# Substitutions in a minibinder against an Eggerthella HicB antitoxin

The target, a HicB family toxin-antitoxin system antitoxin from Eggerthella (possibly one domain of it): MSEAGRSNMLSYRGYSTFVRYDTASGRLYGKLEGVRAYVDYELDDRYGSVEEAFREAVDDYLAYCEDAGIVPEKPYSGKFNVRVTPTLHAAAAAKADREGTTLNNVVKEALAAYV

The starting 63-residue binder: MSVEEFEEMAREIRRMARRGESREEVLRALRELKRIFRREFSRDFREAIAYLEAWLERRFRRQ

Backbone model:
């Protein structure tokens, strides 16, 4: 299953999407992942591909933000805050020390293994 | 009440506008979406609704 997301995943200007199929309408569609604004797109007669529909949705969102004076939401920057138990924090720090690496790297590798 | 239900309704509203359905019909559907998801305000749909409103406003100005 590791490559399934790539076959239906598109990226453009720092935004990503998973292309979906709506059986009721028979259309390909999706949304920008990781933004609260809910920016969606759908392949219809205006586009030759779902990639075109997705790219236009991103461009339209960014144009909206510029016109409105809003800083566009950045999806999944690779930075986020977490809260863990003190015991888990200490264990991760000890592992980092033993392996000569950083706490960040321990967390990154743990997430990569788990997801 | 789910994010998927919101998304389906929002997508249908955009379809109505793209099909050229009247401003009155589209805005009626938007009001219904807002009424339904106001009860669910513990889920923060404000930014999603704001963008949908802005999208519709831009589209109707082109007409």
């Amino acid at each position: 299953m590791s490559e399934a997301g790539r076959s239906n995943m598109l990226s453009y200007r720092g935004y990503s999407t998973f292309v979906r199929y709506d059986t009721a309408s028979g259309r390909l569609y999706g949304k920008l992942e990781g933004v609260r604004a809910y920016v969606d797109y759908e392949l219809d007669d205006r586009y030759g591909s779902v990639e075109e529909a997705f790219r236009e949705a991103v461009d339209d969102y960014l144009a909206y933000c510029e016109d409105a004076g809003i800083v566009p939401e950045k999806p999944y920057s690779g930075k986020f805050n977490v809260r863990v138990t003190p015991t888990l924090h200490a264990a991760a720090a000890a592992k980092a020390d033993r392996e000569g690496t950083t706490l960040n790297n321990v967390v990154k590798e743990a997430l990569a293994a788990y997801v | 009440m789910s994010v998927e239900e919101f998304e389906e309704m929002a997508r249908e509203i955009r379809r109505m506008a793209r099909r050229g359905e009247s401003r009155e019909e589209v805005l009626r559907a938007l009001r219904e979406l807002k009424r339904i998801f106001r009860r669910e305000f513990s889920r923060d749909f404000r930014e999603a609704i704001a963008y949908l409103e802005a999208w519709l406003e831009r589209r109707f100005r082109r007409q």

The binder's first helix faced target strand residues Asp22, Tyr29, Lys31, Asp40 and Glu42, along with Tyr38 in a loop. Its third helix met target Arg36, Ala37 and Val39 in that loop, and a target helix bearing Asp60, Tyr61 and Tyr64. Every structure and binding outcome here was computed, not measured. All substitutions were in the binder, and each variant was built on, and compared with, the running best.

## Glu47→Leu

Glu47, in helix 3, packed and formed a salt bridge with target Arg36 but lay near the like-charged target Glu73. This variant's predicted engagement with the target faded, and it was dropped. No reliable pose emerged, leaving the cause unclear.

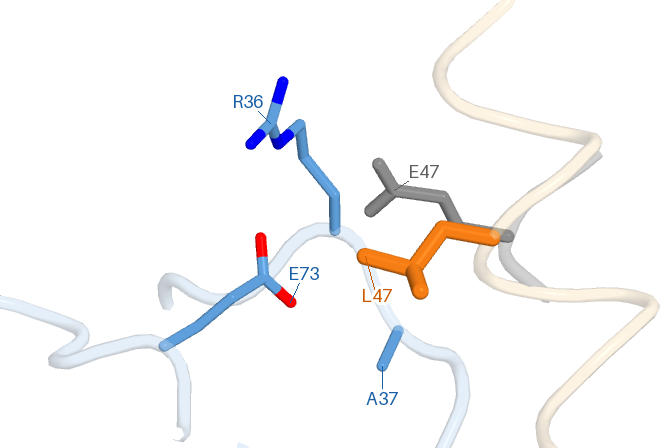
Glu47→Leu near target Arg36, Ala37 and Glu73, with the old side chain gray, the new one orange and target residues blue. Only one of the repeated predictions is pictured each time, with dashes for its possible hydrogen bonds; a bond that most other predictions lack is treated as absent in the text.

## Arg11→Val and Arg62→Tyr

Arg11, in helix 1, rested against target Tyr29, while Arg62, in helix 3, had no lasting contact. Following these substitutions, the modelled complex showed severely impaired binding, and the pair was discarded. The pose was uncertain. Short, branched valine may have reached the target poorly, but neither change was tested alone.

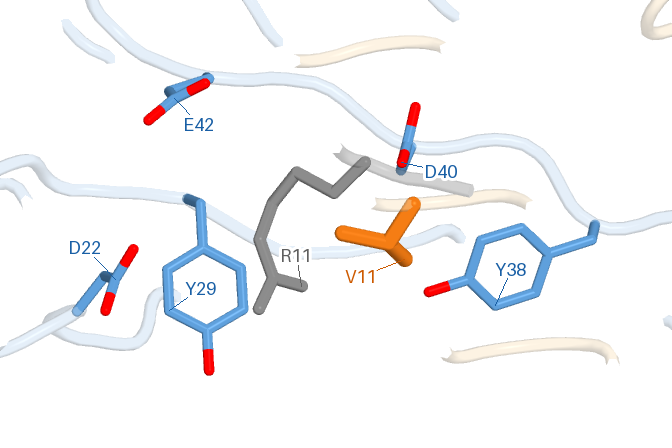
Arg11→Val with target Tyr29, Tyr38 and Asp40.

## Arg15→Lys and Glu47→Leu

Arg15, in helix 1, formed salt bridges with target Asp22 and Glu42 and a hydrogen bond with target Ser25. Glu47 paired with target Arg36. The model suggested that these substitutions greatly hindered recognition, so neither was kept. No dependable pose was found. The setback exceeded that of Leu47 alone, perhaps because lysine cannot span several partners as arginine's guanidinium group can.

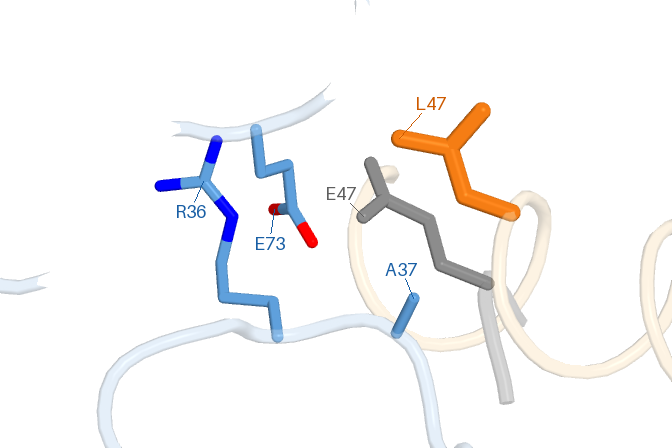
Glu47→Leu beside target Arg36, Ala37 and Glu73.

## Glu47→Ala

Glu47 sat between an attractive charge, target Arg36, and a repulsive one, target Glu73. With alanine there, the binder was predicted to bind more strongly, and it became the running best. Ala47 still packed on target Arg36, so the salt bridge was dispensable. Relief of repulsion may have helped, but leucine had removed the same charge, so that cannot be the whole explanation.

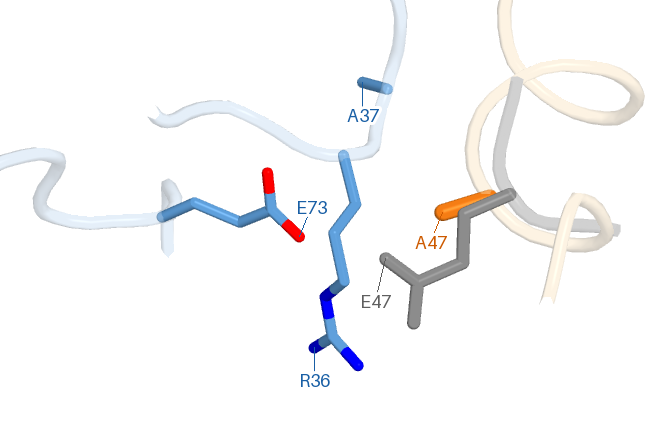
Glu47→Ala with target Arg36, Ala37 and Glu73.

## Arg18→Gln

Arg18, in helix 1, made a salt bridge with target Glu42 and leaned against the like-charged target Arg46. Predicted engagement weakened, and arginine stayed. Gln18 only grazed target Arg46, and hydrogen bonds from binder Arg14 and Ala48 to the target loop's backbone disappeared. The salt bridge was probably worth more than the repulsion cost.

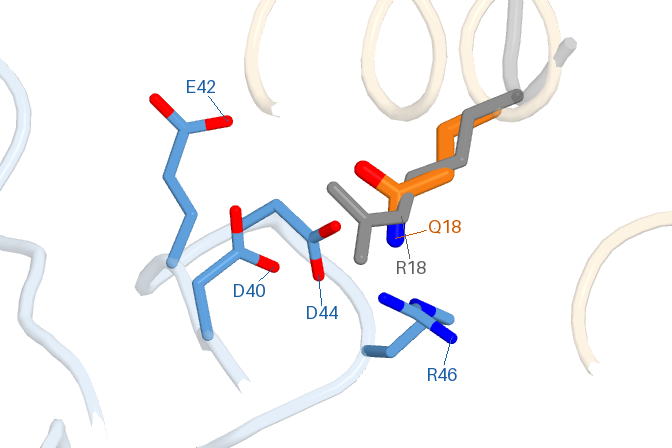
Arg18→Gln among target Asp40, Glu42, Asp44 and Arg46.

## Phe6→Asn, Glu7→Tyr, Ala10→Ile and Arg11→Met

In helix 1, Phe6, Glu7 and Ala10 surrounded target Tyr38, Glu7 also paired with target Lys31, and Arg11 touched target Tyr29. The modelled complex showed heavily impaired binding, and the set was rejected. It had no trustworthy pose. Lost charge pairing or crowding around target Tyr38 could have contributed, but the effects could not be separated.

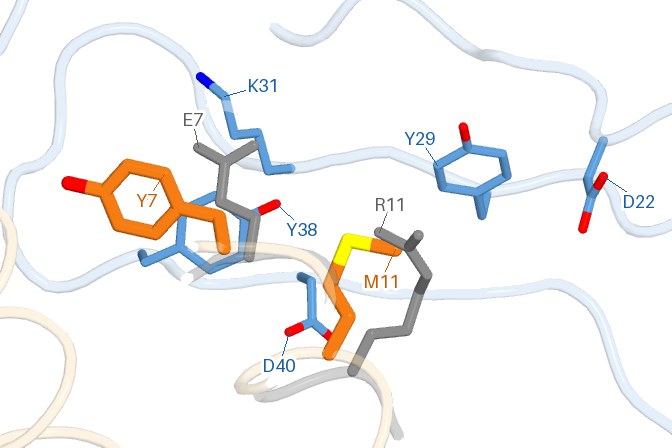
Arg11→Met and Glu7→Tyr near target Tyr29, Lys31 and Tyr38.

## Ala47→Gly and Ala48→Val

Ala47 touched target Arg36, while Ala48 packed on target Ala37 and made a backbone-to-backbone hydrogen bond with target Arg36. The model suggested that the pair strongly hindered recognition, and both alanines remained. The binder could not be placed reliably. Glycine may have loosened the helix, or valine crowded the closely approaching loop.

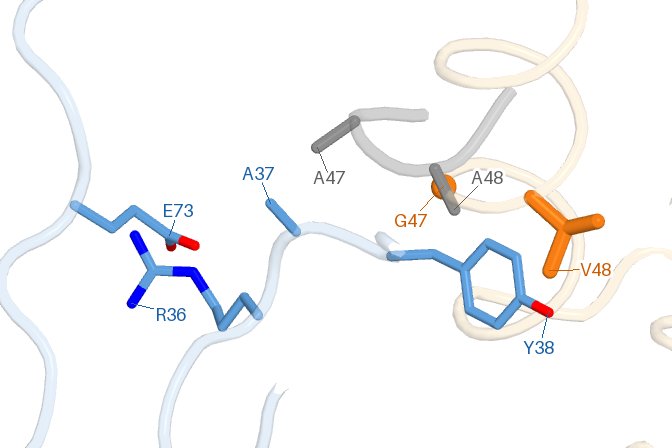
Ala48→Val and Ala47→Gly beside target Arg36, Ala37 and Tyr38.

## Arg31→Ala

Arg31, in helix 2, had no consistent target contact. The edited binder was expected to bind about as strongly, and the running best was unchanged. Ala31 likewise stayed clear of the target, which probably explained the tolerance, although binder Ala47 and Ala48 lost contacts with target Arg36.

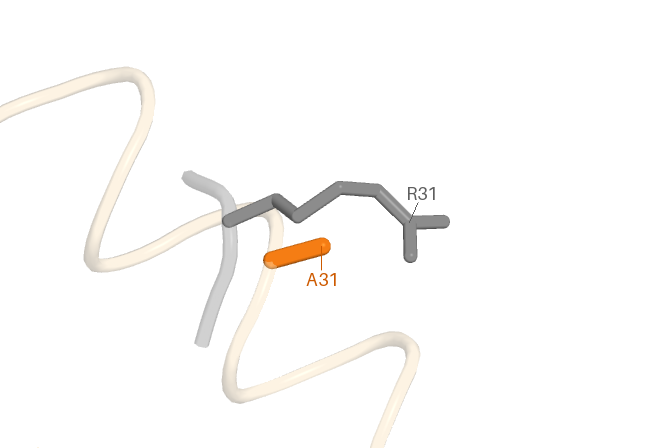
Arg31→Ala, with no target residue close enough to draw.

## Glu7→Asp and Arg43→Tyr

Glu7 formed a salt bridge with target Lys31, and packed and hydrogen-bonded with target Tyr38. Arg43, in helix 3, just brushed target Arg36. Predicted engagement fell sharply, and the variant was set aside. No reliable pose emerged. Aspartate, one methylene shorter, may have fallen short of its partners, though the tyrosine could also have been responsible.

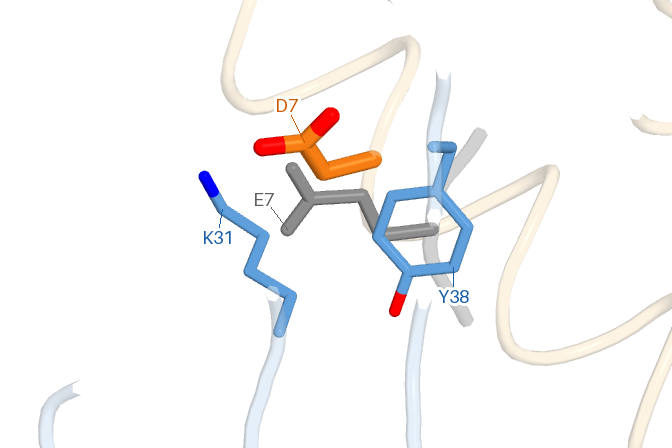
Glu7→Asp with target Lys31 and Tyr38.

## Glu5→Asp, Arg19→Glu, Arg43→Glu and Ala54→Gly

Glu5 and Arg19, in helix 1, made no persistent contacts. In helix 3, Arg43 grazed target Arg36 and Ala54 lay against target Tyr64. The computed complex showed greatly impaired binding, and none of the four was carried forward. The pose was unresolved. Glycine's missing methyl group or the added negative charge facing an acidic target might have mattered.

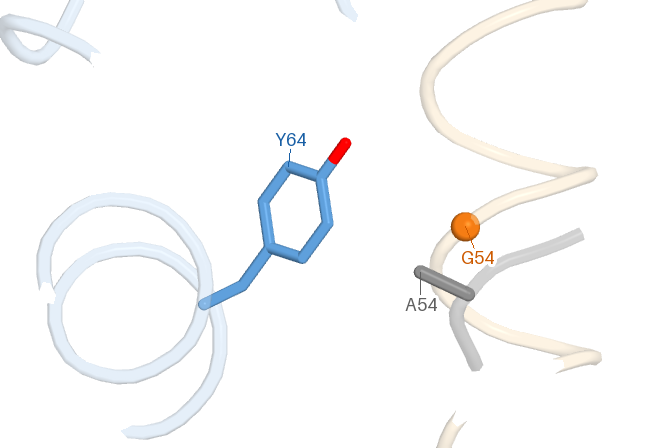
Ala54→Gly beside target Tyr64.

## Tyr51→Leu

Tyr51, in helix 3, nestled among target Ala37, Val39, Tyr61 and Tyr64 and hydrogen-bonded to target Asp60. The model suggested that leucine severely hindered recognition, so tyrosine was retained. Although no dependable pose remained, this was a lone substitution: leucine probably could not replace the broad aromatic ring and its hydroxyl.

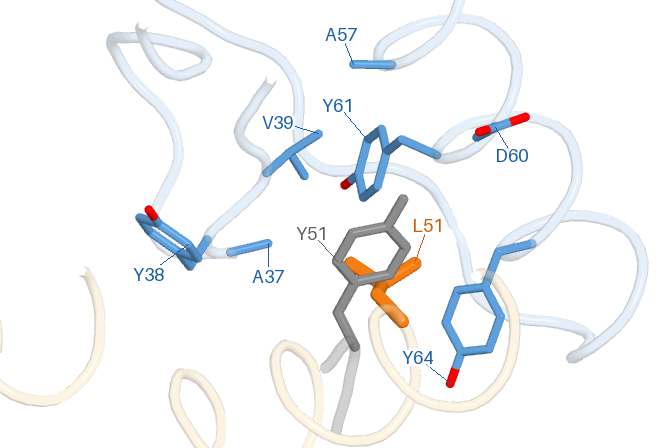
Tyr51→Leu among target Ala37, Val39, Asp60, Tyr61 and Tyr64.

## Ala48→Ser

Ala48 touched target Ala37 and shared a backbone hydrogen bond with target Arg36. With serine, the binder was predicted to bind more strongly, making it the running best. Ser48 packed on target Tyr38 and hydrogen-bonded to its backbone. Binder Arg11 gained a hydrogen bond to that tyrosine, while binder Arg14 lost one. A small hydroxyl-bearing side chain plausibly satisfied the loop's backbone without crowding it.

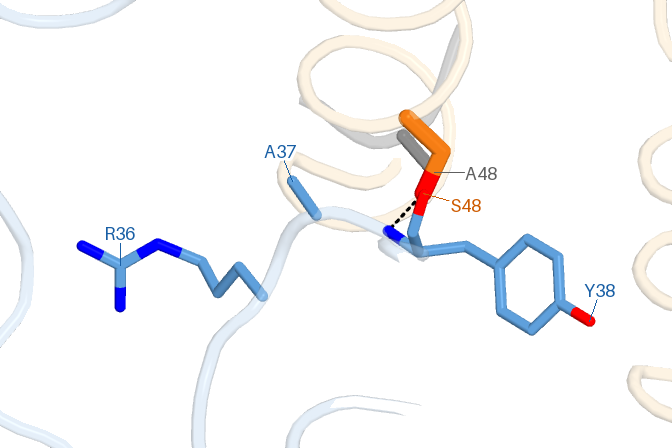
Ala48→Ser with target Arg36, Ala37 and Tyr38.

## Val3→Met and Arg14→Lys

In helix 1, Val3 had no stable contact, and Arg14 formed a salt bridge with target Asp40. Predicted engagement intensified, and this became the running best. Lys14 kept the bridge and added packing and a hydrogen bond to that aspartate's backbone. Binder Arg11 also settled against target Tyr38 and Asp40. Met3 stayed off the interface, making lysine the likelier contributor, though it was not tested alone.

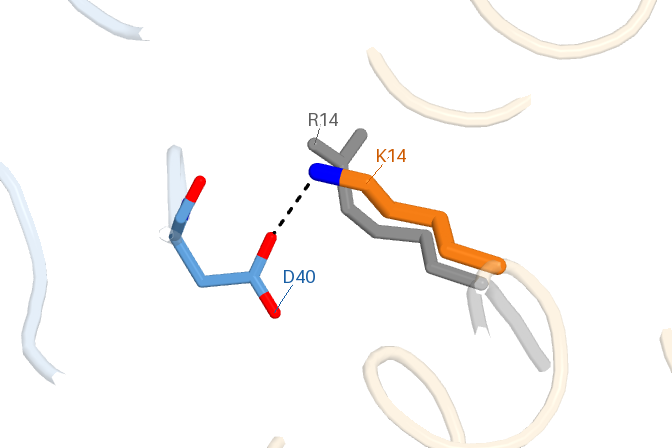
Arg14→Lys beside target Asp40.

## Arg15→Ser and Asp44→Glu

Arg15 bridged target Asp22 and Glu42, while binder Asp44, in helix 3, paired with target Arg36. Following these substitutions, the modelled complex showed impaired binding, and both were dropped. Ser15 lost steady contact, and Glu44 touched target Arg36 without a salt bridge. Lost charge pairing at either position could explain the decline.

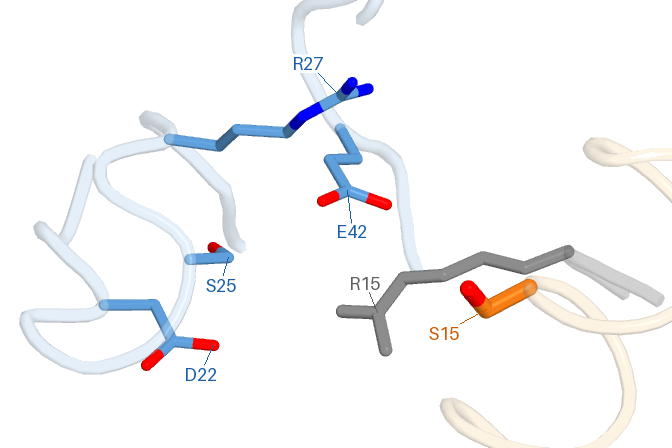
Arg15→Ser near target Asp22, Ser25, Arg27 and Glu42.

## Arg43→Lys

Arg43 now packed against target Arg36 despite their like charges. The model suggested that lysine left recognition essentially unaffected, and it was not adopted. Lys43 preserved both the packing and the repulsion, which probably explained the similar result.

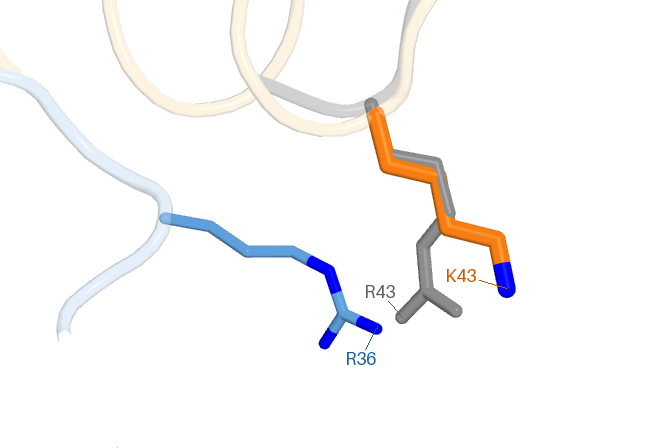
Arg43→Lys beside target Arg36.

## Phe6→Tyr, Arg43→Glu, Ala47→Leu and Arg59→Trp

Phe6 by now only brushed target Tyr38. Arg43 lay against target Arg36, Ala47 touched target Arg36 and Ala37, and Arg59, in helix 3, had no regular contact. The edited binder was predicted to bind more strongly and became the running best.

Tyr6 packed on target Tyr38, Glu43 touched target Arg36 without the repulsion, Leu47 kept alanine's partners, and Trp59 grazed target Arg46. Binder Arg15 regained its hydrogen bond to target Ser25. Better packing and charge matching may have helped, but no substitution could be credited alone. Leu47 and Glu43 had both appeared in variants predicted to be weaker, so context evidently mattered.

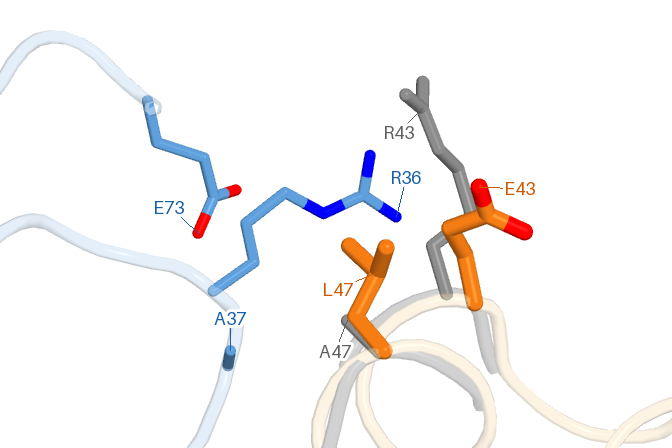
Ala47→Leu and Arg43→Glu near target Arg36, Ala37 and Glu73.

## The final design

That last variant was the overall best: MSMEEYEEMAREIKRMARRGESREEVLRALRELKRIFRREFSEDFRLSIAYLEAWLERWFRRQ

It carried Val3→Met, Phe6→Tyr, Arg14→Lys, Arg43→Glu, Glu47→Leu (by way of alanine), Ala48→Ser and Arg59→Trp. Its interface was modelled with confidence, and its predicted binding was far better than the starting design's.

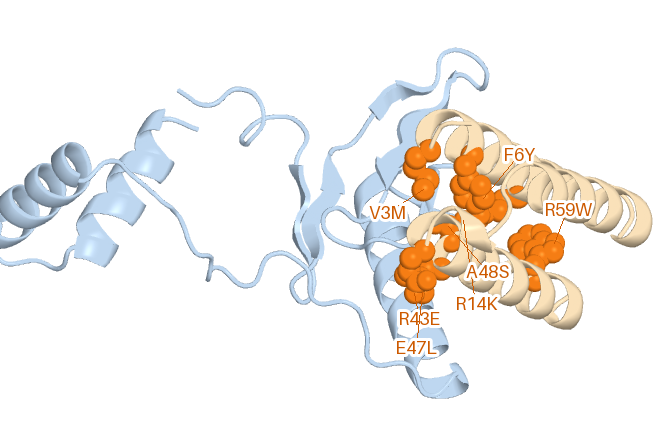
The final complex, with the target pale blue, the binder pale orange and side chains that differ from the start as orange spheres.

## What this target wants from a binder

Along helix 1, the predictions favored positive side chains facing the target's acids: Lys14 for target Asp40, Arg15 for target Asp22 and Glu42, and Arg18 for target Glu42 and Asp44. Binder Tyr6, Glu7, Ala10 and Arg11 enclosed target Tyr38, with Glu7 also reaching target Lys31.

Along helix 3, they favored aromatic Tyr51 against target Val39, Tyr61 and Tyr64, small polar Ser48 at the backbone of target Tyr38, and a nonpolar residue at 47, where leucine's outcome depended on context. Binder Asp44 and Arg58 paired with target Arg36 and Asp60, respectively.

The clearest changes to avoid were replacing binder Tyr51 with leucine and neutralizing binder Arg18. More tentatively, since the evidence came from combined substitutions, the predictions disfavored shortening binder Glu7, Arg11 or Arg15, placing valine at 48, and introducing glycine into helix 3.